# Side-chain replacements in a nanobody against Msm_0894

A phenylalanine on the first helix of Msm_0894, a UPF0146 protein from Methanobrevibacter, gives an aromatic patch to an otherwise largely polar site. The site takes in this helix, the loop after it, the end of a second helix and nearby strands. The binder is a 120-residue nanobody.

Target sequence: MWDDFAEFILTQATENPTRIVEIAVGKFDGVYQYLKRNENIEIIKTDILPNDDEVIKDDITNPNLELYENADIIYSIRPPSELQPHIERLSRKVDGTFIIKPLCNEDLNISSHKVKLKNYKKASFYIL

Starting nanobody: EVQLVESGGGLVQPGGSLRLSCTTSTSDFSEFAMGWYRQAPGKQRELVASITVFGRTRYADSMKGRFTISRDNARNTVFLEMNNLTTEDTAVYYCNARTVLSSGRLEDYWGQGTQVTVSS

Computed backbone of the complex, before any changes:
């Protein structure tokens, strides 16, 4: 399931390099590590409460747009329900492809009709 | 080995249009993301447009509204329609095919390129 999600992200990586941001970073980093294997991928992580030196502090409710303006792909794994509308709002301000992998069976807390459920092999997620 | 053959380049006046084509040798064309890159003398190769396996397109900012990428999976072909060309669009244009290997690594295949020259 997680390898399939990471593989889907790689199918969207059409730039050289492809710039990726993971937002609302939790403890699980399996997708980040999978993506980072590729020299063609430049990836950063952001969170409001960073838990290590690699995570850049940023509050997605009032984001520093410079972190996201040049990103080709922005993804979030299991973002808290209260942050989901703010991720959607960011998706309207920058051109990158936004992907949300929610908790199992969770409906997104996003009112936009343009959010699309996508299935890729064993992974399910939303593309904004 | 995937082989890519570009066609449709040539000389065109400013304001003109060209349509580039790239045909591939693979039976698995629908599993490849396709793209067009260009390289002008003395510059680095840059992305012009890409189209994913699912049909999502992306364009470099300077190409938005002027260029259109499309694919025909039945004919193993990707196209680039270029409109309102300027002298700054003069470059060699390269077709790219990209796939994800079972190891999780991206693999790129490149064509030989086709020259586009925009001149009065």
């Amino acid at each position: 399931m997680w390898d399939d999600f990471a593989e889907f992200i790689l199918t969207q990586a059409t730039e050289n390099p492809t710039r990726i941001v993971e937002i609302a970073v939790g403890k699980f980093d399996g997708v980040y590590q999978y993506l980072k294997r590729n020299e063609n991928i430049e990836i950063i992580k952001t969170d409001i409460l960073p838990n290590d030196d690699e995570v850049i502090k940023d509050d997605i409710t009032n984001p520093n747009l410079e972190l996201y303006e040049n990103a080709d792909i922005i993804y979030s794994i299991r973002p808290p329900s209260e942050l989901q509308p703010h991720i959607e709002r960011l998706s309207r301000k920058v051109d990158g492809t936004f992907i949300i992998k929610p908790l199992c069976n969770e409906d997104l807390n996003i009112s936009s009709h343009k959010v699309k459920l996508k299935n890729y092999k064993k992974a399910s997620f939303y593309i904004l | 080995e995937v082989q890519l053959v570009e066609s449709g380049g040539g000389l065109v006046q400013p304001g003109g249009s060209l349509r580039l084509s790239c045909t591939t040798s693979t039976s698995d064309f629908s599993e490849f993301a396709m793209g067009w890159y260009r390289q002008a003398p003395g510059k680095q190769r840059e992305l012009v447009a890409s189209i994913t396996v699912f049909g999502r397109t992306r364009y470099a900012d300077s190409m938005k509204g002027r260029f259109t990428i499309s694919r025909d999976n039945a004919r193993n072909t990707v196209f680039l329609e270029m409109n309102n060309l300027t002298t700054e669009d003069t470059a060699v244009y390269y077709c790219n095919a990209r796939t994800v290997l079972s190891s999780g690594r991206l693999e790129d295949y490149w064509g030989q390129g086709t020259q586009v020259t925009v001149s009065s």

All structures, and every gain, loss or neutral effect described here, are estimated by computation rather than measured. Numbering is sequential along each chain, not by an antibody scheme. Each variant is built on and compared with the baseline, the best design up to that point.

## Variant 1

A33→S + S50→D + R56→Y + R98→L gives a large predicted loss, with no reliable binding pose. In the baseline, CDR3 residue R98 hydrogen-bonds to the backbone of target A13 and E15, which a leucine side chain cannot do. In CDR2, S50 hydrogen-bonds to target T14 and R56 rests on target T97, while A33 in CDR1 only grazes target T11 and T14. Several contacts are at risk together, so no single replacement can be blamed.

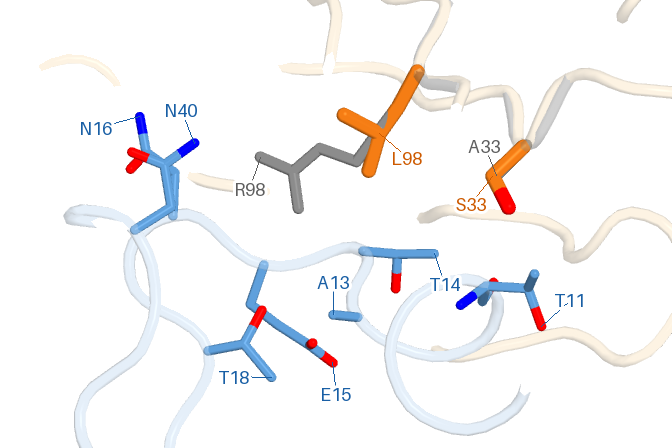
R98→L and A33→S laid onto the baseline pose near target T11, A13, T14 and E15, with old side chains gray, new ones orange and target residues blue. Dashes in these pictures mark polar contacts in a single prediction; a bond that most other predictions lack is treated as absent in the text.

## Variant 2

F54→E + R98→H also produces a large predicted loss and cannot be placed with confidence. Binder F54, in CDR2, normally packs against target F8, K118 and Y120. Glutamate would bring a charge to this partly aromatic surface, and histidine may be too short to reach the backbone that R98 binds.

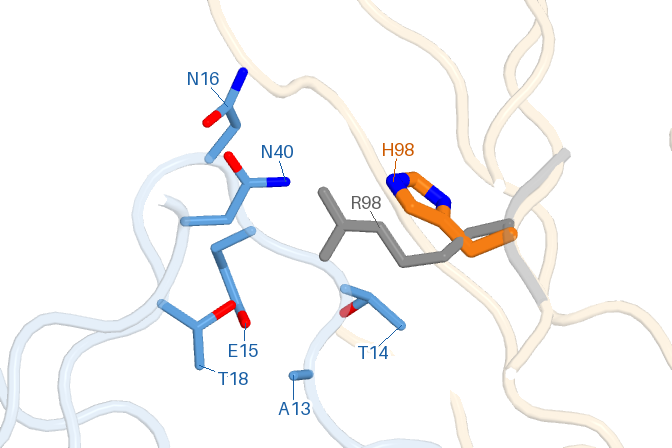
R98→H laid onto the baseline pose beside target A13, T14 and E15.

## Variant 3

With F54→M + R98→G, the predicted loss is large and the pose is unresolved. Methionine keeps binder position 54 hydrophobic, though without a ring, while glycine removes the side chain at 98 altogether. The shared loss of arginine makes R98 a suspect, but it has not been changed alone.

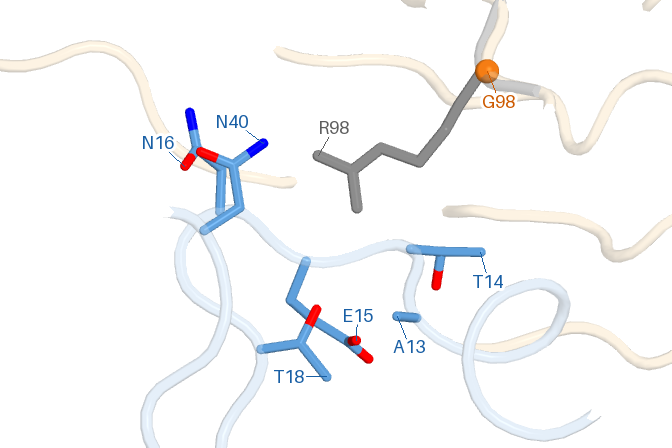
R98→G laid onto the baseline pose near target A13, E15 and N16.

## Variant 4

T57→K + R105→L yields a predicted gain, and both replacements enter the baseline. In CDR3, R105 only brushes target R37 and N38, whereas L105 packs against both. Leucine plausibly suits the aliphatic stem of R37 and removes a positive charge from beside another. Binder position 57 has no stable target contact before or after, so the contacts point to L105 without isolating it.

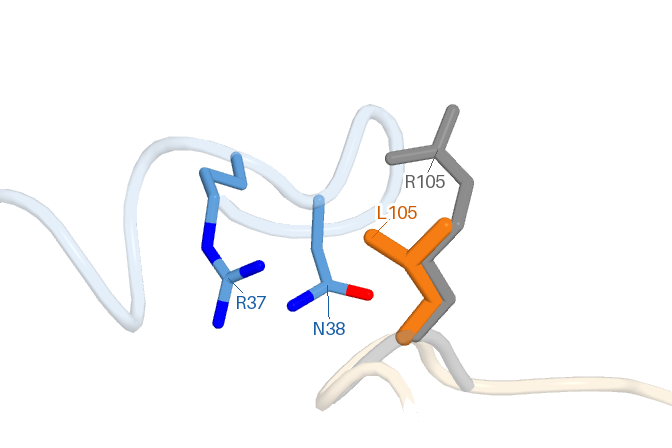
R105→L beside target R37 and N38.

## Variant 5

S50→Y + L106→F results in a large predicted loss, and no dependable pose emerges. Binder S50 sits directly against target T14. L106, in CDR3, packs on target L10, N38 and I41 and bonds to N38 through its backbone. Aromatic rings may be too bulky for either of these close fits.

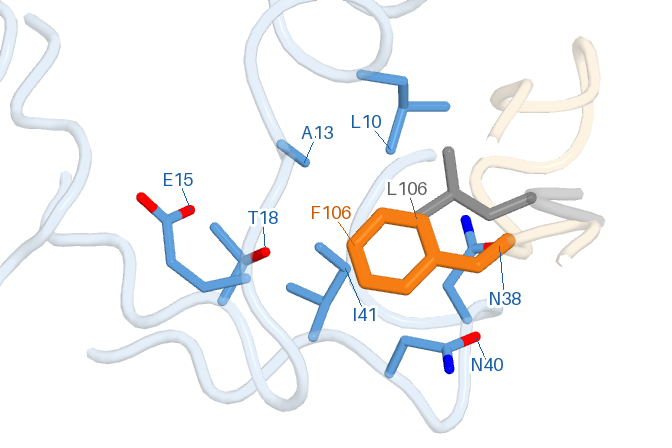
L106→F laid onto the baseline pose among target L10, N38 and I41.

## Variant 6

For R98→M + L105→Q, the outcome is a large predicted loss with an uncertain pose. Methionine approaches arginine in length but cannot donate its hydrogen bonds to the backbone of target A13 and E15. Glutamine also puts a polar amide where binder L105 packs on target R37 and N38.

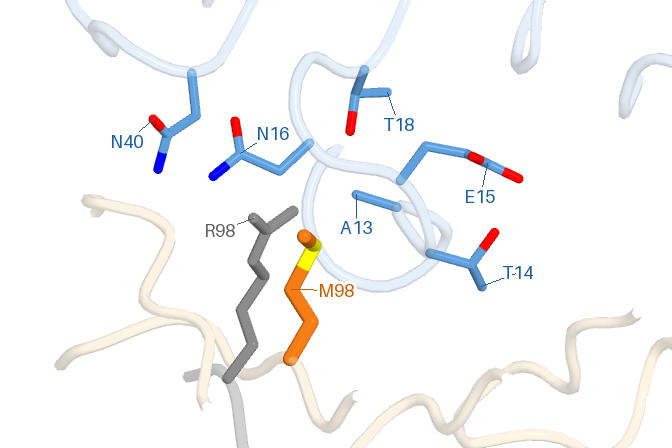
R98→M near target A13, T14 and E15.

## Variant 7

S50→G + L106→I brings a large predicted loss, although a pose is still obtained. Binder G50 lacks the serine hydroxyl that bonds to target T14 and hardly meets that residue. I106 keeps the backbone bond to target N38 and the packing on L10 and N38, but no longer reaches I41. Even modest changes appear costly here, though their shares cannot be separated.

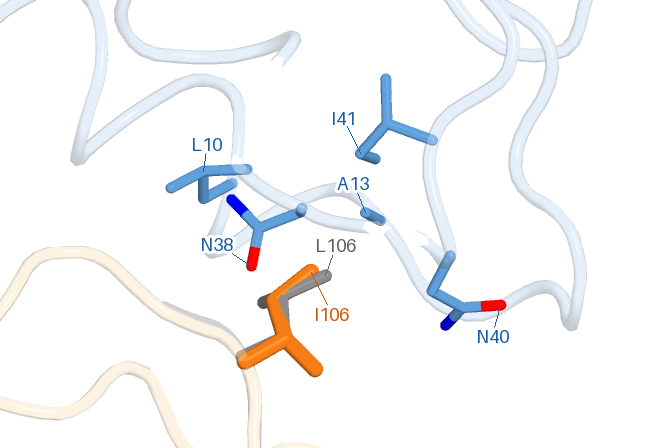
L106→I beside target L10, N38 and I41.

## Variant 8

A predicted gain follows R56→T + R58→K, and this CDR2 pair is carried forward. Binder K58 preserves the arginine's salt bridge with target E15 and its hydrogen bond to the backbone of Q12. It gives up the bonds to target D72 and T97, and T56 loses the contact R56 had with T97. The reduced set of contacts does not explain the gain, but it suggests that those bonds are dispensable.

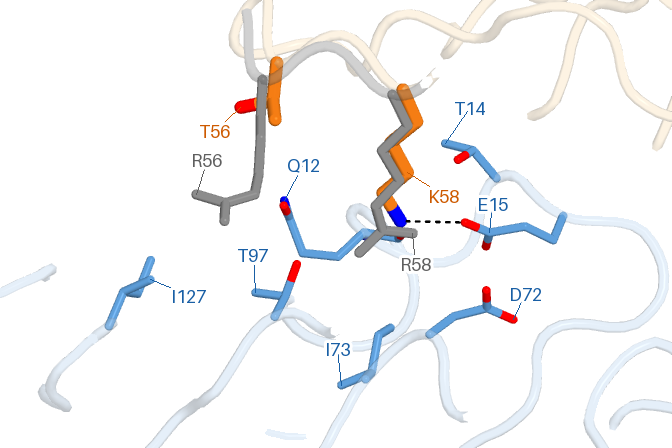
R58→K and R56→T near target Q12, E15, D72 and T97.

## Variant 9

G55→D + T56→R is predicted to be about neutral, so the baseline stands. Binder position 55 makes no lasting target contact as either residue, and the restored R56 only skims target Q12, T97, I127 and L128. Elsewhere, binder V53 gains packing on target T11 and framework K64 forms a salt bridge with target D95, with no evident net benefit.

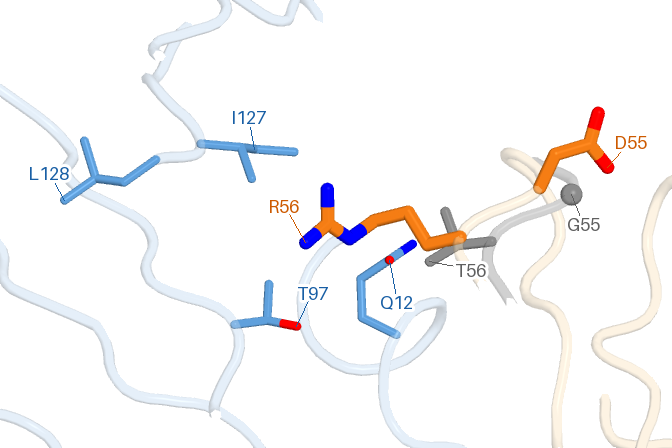
T56→R and G55→D with target Q12, T97, I127 and L128.

## Variant 10

T52→N + R98→S + G104→N + L105→P leads to a large predicted loss and leaves the pose undetermined. Binder T52 has only slight contact with the target, but the other replacements fall on CDR3 contact residues. Serine is probably too short to substitute for R98. G104 bonds through its backbone to target N38, and replacing it while adding a neighboring proline could distort the loop.

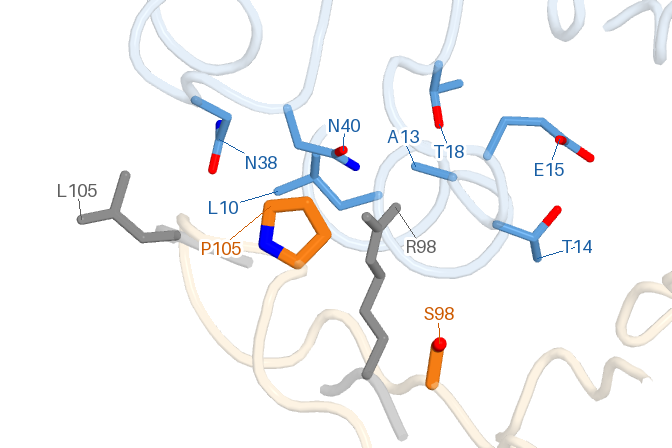
R98→S and L105→P near target A13, E15 and N38.

## Variant 11

S50→R + V53→I + G104→N + D108→H incurs a large predicted loss, without a trustworthy pose. Arginine is far larger than the serine against target T14, and histidine may not reproduce the hydrogen bond from CDR3 residue D108 to target N40. Binder G104 is replaced again, while V53 has only marginal contact with target T11. The cause remains ambiguous.

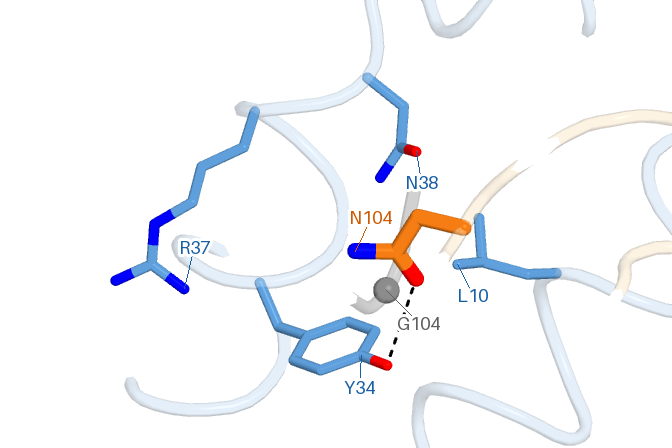
G104→N near target L10, Y34, R37 and N38.

## Variant 12

K58→Y + D108→H shows a large predicted loss and no settled pose. Tyrosine cannot form the salt bridge with target E15 that both arginine and lysine make from binder position 58. The lysine's bond to the backbone of target Q12 is also at risk, as is that of D108 to target N40.

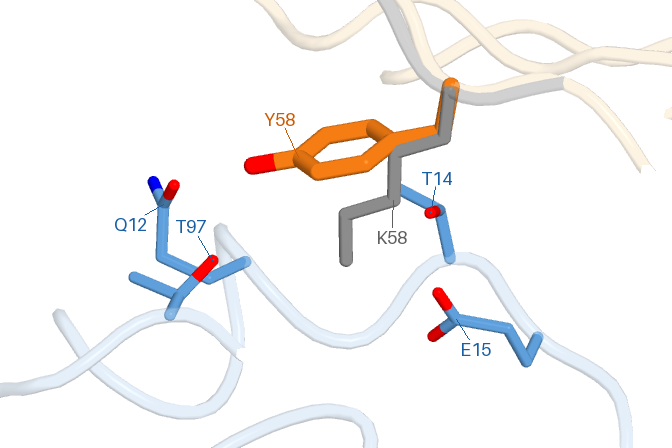
K58→Y laid onto the baseline pose beside target Q12, T14 and E15.

## Variant 13

Under F54→Y + L105→Q, the design suffers a large predicted loss while retaining a pose. Binder Y54 still packs on target F8 and K118 but loses Y120. Q105 makes only glancing contact with target R37 and N38, as the original arginine did, and the bond from binder D108 to target N40 disappears. Both positions seem to prefer nonpolar side chains, although either could dominate the result.

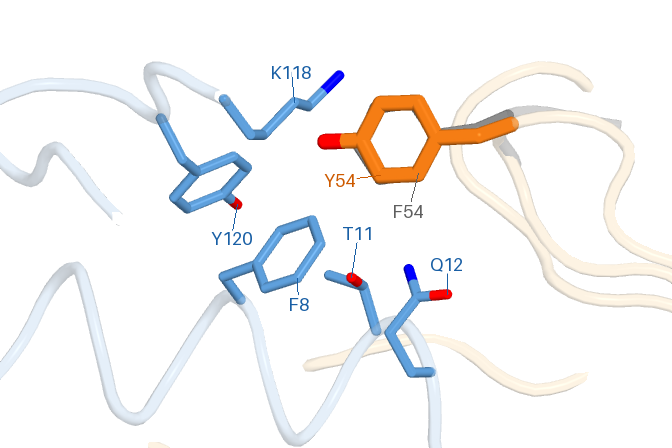
F54→Y beside target F8, K118 and Y120.

## Variant 14

L106→H + D108→L causes a large predicted loss, with no convincing placement on the target. Histidine introduces a polar ring where binder L106 meets the hydrophobic target residues L10 and I41. Leucine at 108 has the opposite problem, offering no side-chain hydrogen bond to target N40.

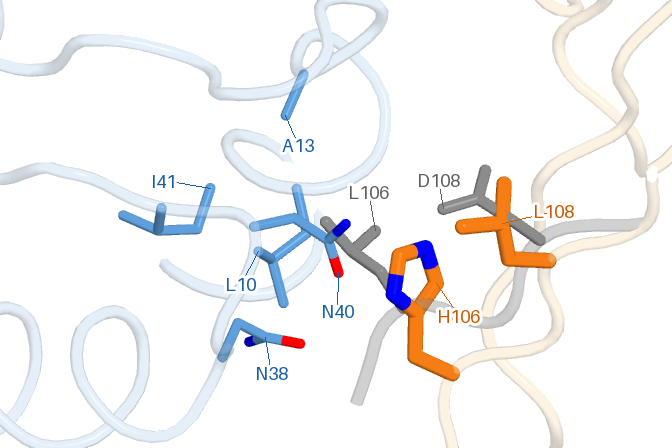
L106→H and D108→L laid onto the baseline pose near target L10, N38, N40 and I41.

## Variant 15

R98→T + G104→R ends in a large predicted loss and an undefined pose. Threonine probably cannot span the distance to the backbone of target A13 and E15. Arginine at binder position 104 would add bulk and positive charge near target R37, where glycine lets the backbone bond to N38.

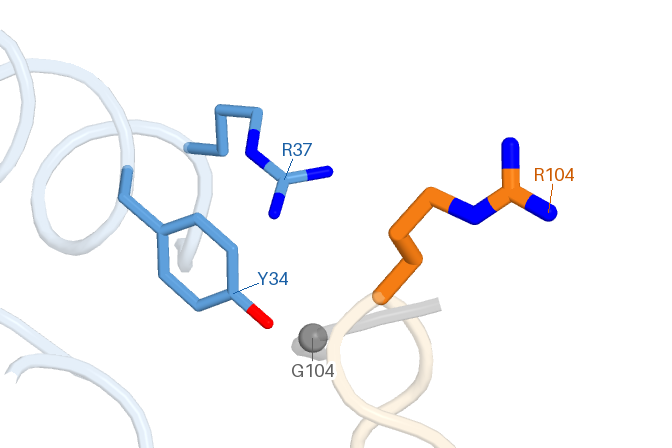
G104→R laid onto the baseline pose near target Y34 and R37.

## Variant 16

The predicted loss for S50→D + G104→F is large, and the pose is unreliable. Aspartate places a charge against target T14, and phenylalanine adds a ring to the CDR3 segment beside target N38. Polar, charged and aromatic replacements of binder G104 have all accompanied losses, which suggests a need for glycine's small size or backbone freedom.

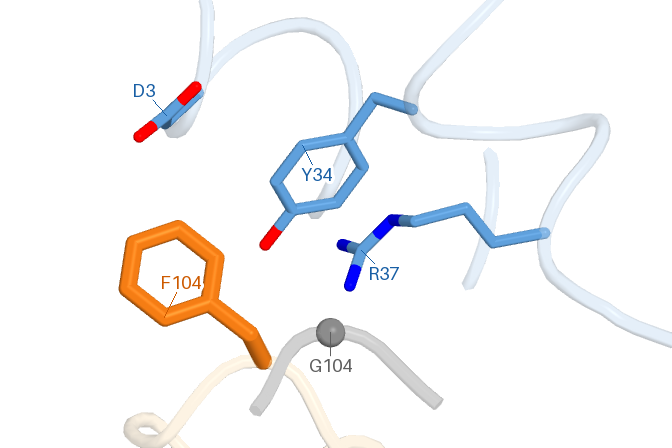
G104→F laid onto the baseline pose near target D3, Y34 and R37.

## Variant 17

A33→T + G55→D + T56→R + E107→K delivers a predicted gain and becomes the baseline. Binder A33 only grazes target T14, but T33 hydrogen-bonds to the backbone of target T11. R56 now bonds to target Q12 and packs on I127, while D55 and K107, like their predecessors, make no stable contact.

Nearby, binder T52 gains packing on target T11 and a bond to Q12, and V53 packs on target F8. In exchange, binder S50 loses its bond to target T14, F54 its packing on Y120, and framework Y37 its packing on N16.

Because the replacements at 55 and 56 are neutral together in variant 9, the gain seems to require T33, K107 or both. The new hydrogen bond makes T33 the likelier contributor.

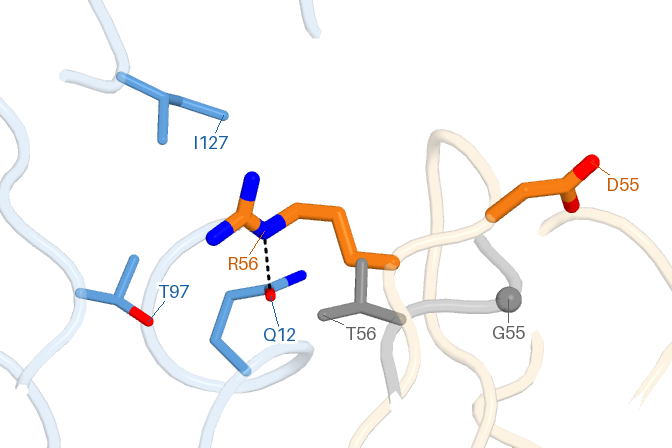
T56→R and G55→D with target Q12, T97 and I127.

## Variant 18

G104→Y + L106→Y gives a large predicted loss, and no credible pose is found. Both binder positions bond to target N38 through their backbones, and L106 also packs on L10 and N38. The added rings may crowd this segment away from the target.

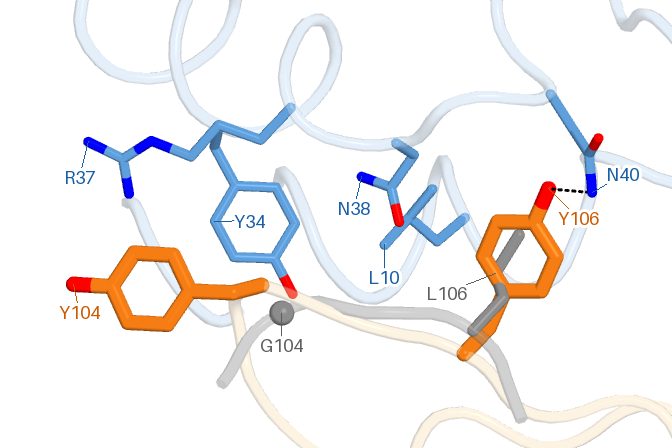
L106→Y and G104→Y laid onto the baseline pose near target L10, Y34, R37 and N38.

## The resulting design

Variant 17 is the best overall, with a large predicted gain over the start and a confidently modelled interface. It carries A33→T + G55→D + T57→K + R58→K + R105→L + E107→K, with position 56 back at arginine.

Final sequence: EVQLVESGGGLVQPGGSLRLSCTTSTSDFSEFTMGWYRQAPGKQRELVASITVFDRKKYADSMKGRFTISRDNARNTVFLEMNNLTTEDTAVYYCNARTVLSSGLLKDYWGQGTQVTVSS

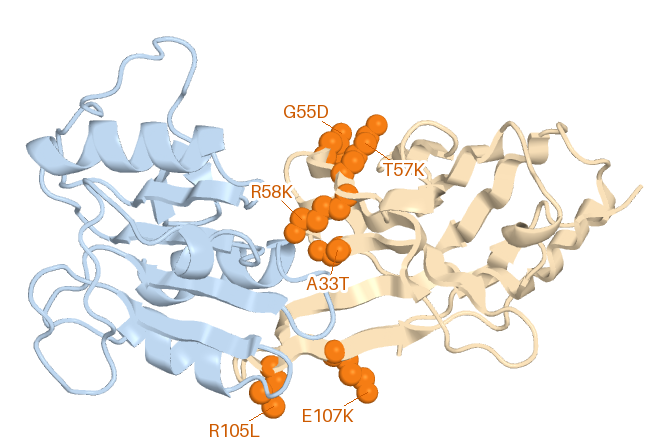
The whole final complex, with the target pale blue, the binder pale orange and side chains that differ from the start as orange spheres.

## What the predictions favor

Along the target's first helix and the following loop, the predictions favor well-placed polar groups on the binder. Threonine at 33 bonds to the backbone of T11, T52 and R56 bond to Q12, and R98 bonds to the backbone of A13. Position 58 suits a positive residue, with lysine pairing with E15 and bonding to T14 and the backbone of Q12. Serine at 50 fits against T14.

Nonpolar binder residues flank these bonds. F54 packs on target F8, K118, F125 and I127, V53 on F8, T11 and Y120, and V100 on E7 and L10. Beyond them, binder E31 pairs with target K121.

At the end of the second helix, the modelled binder uses the backbone of S103, G104 and L106 to bond to target R37 and N38. Glycine at 104 and leucines at 105 and 106 are the favored side chains.

The predictions argue against replacing binder R98, S50, G104 or D108, adding polarity at 54 or 105, removing the charge at 58, or putting a ring at 106. Every variant changes several residues, so these preferences are inferred from combinations rather than established one position at a time.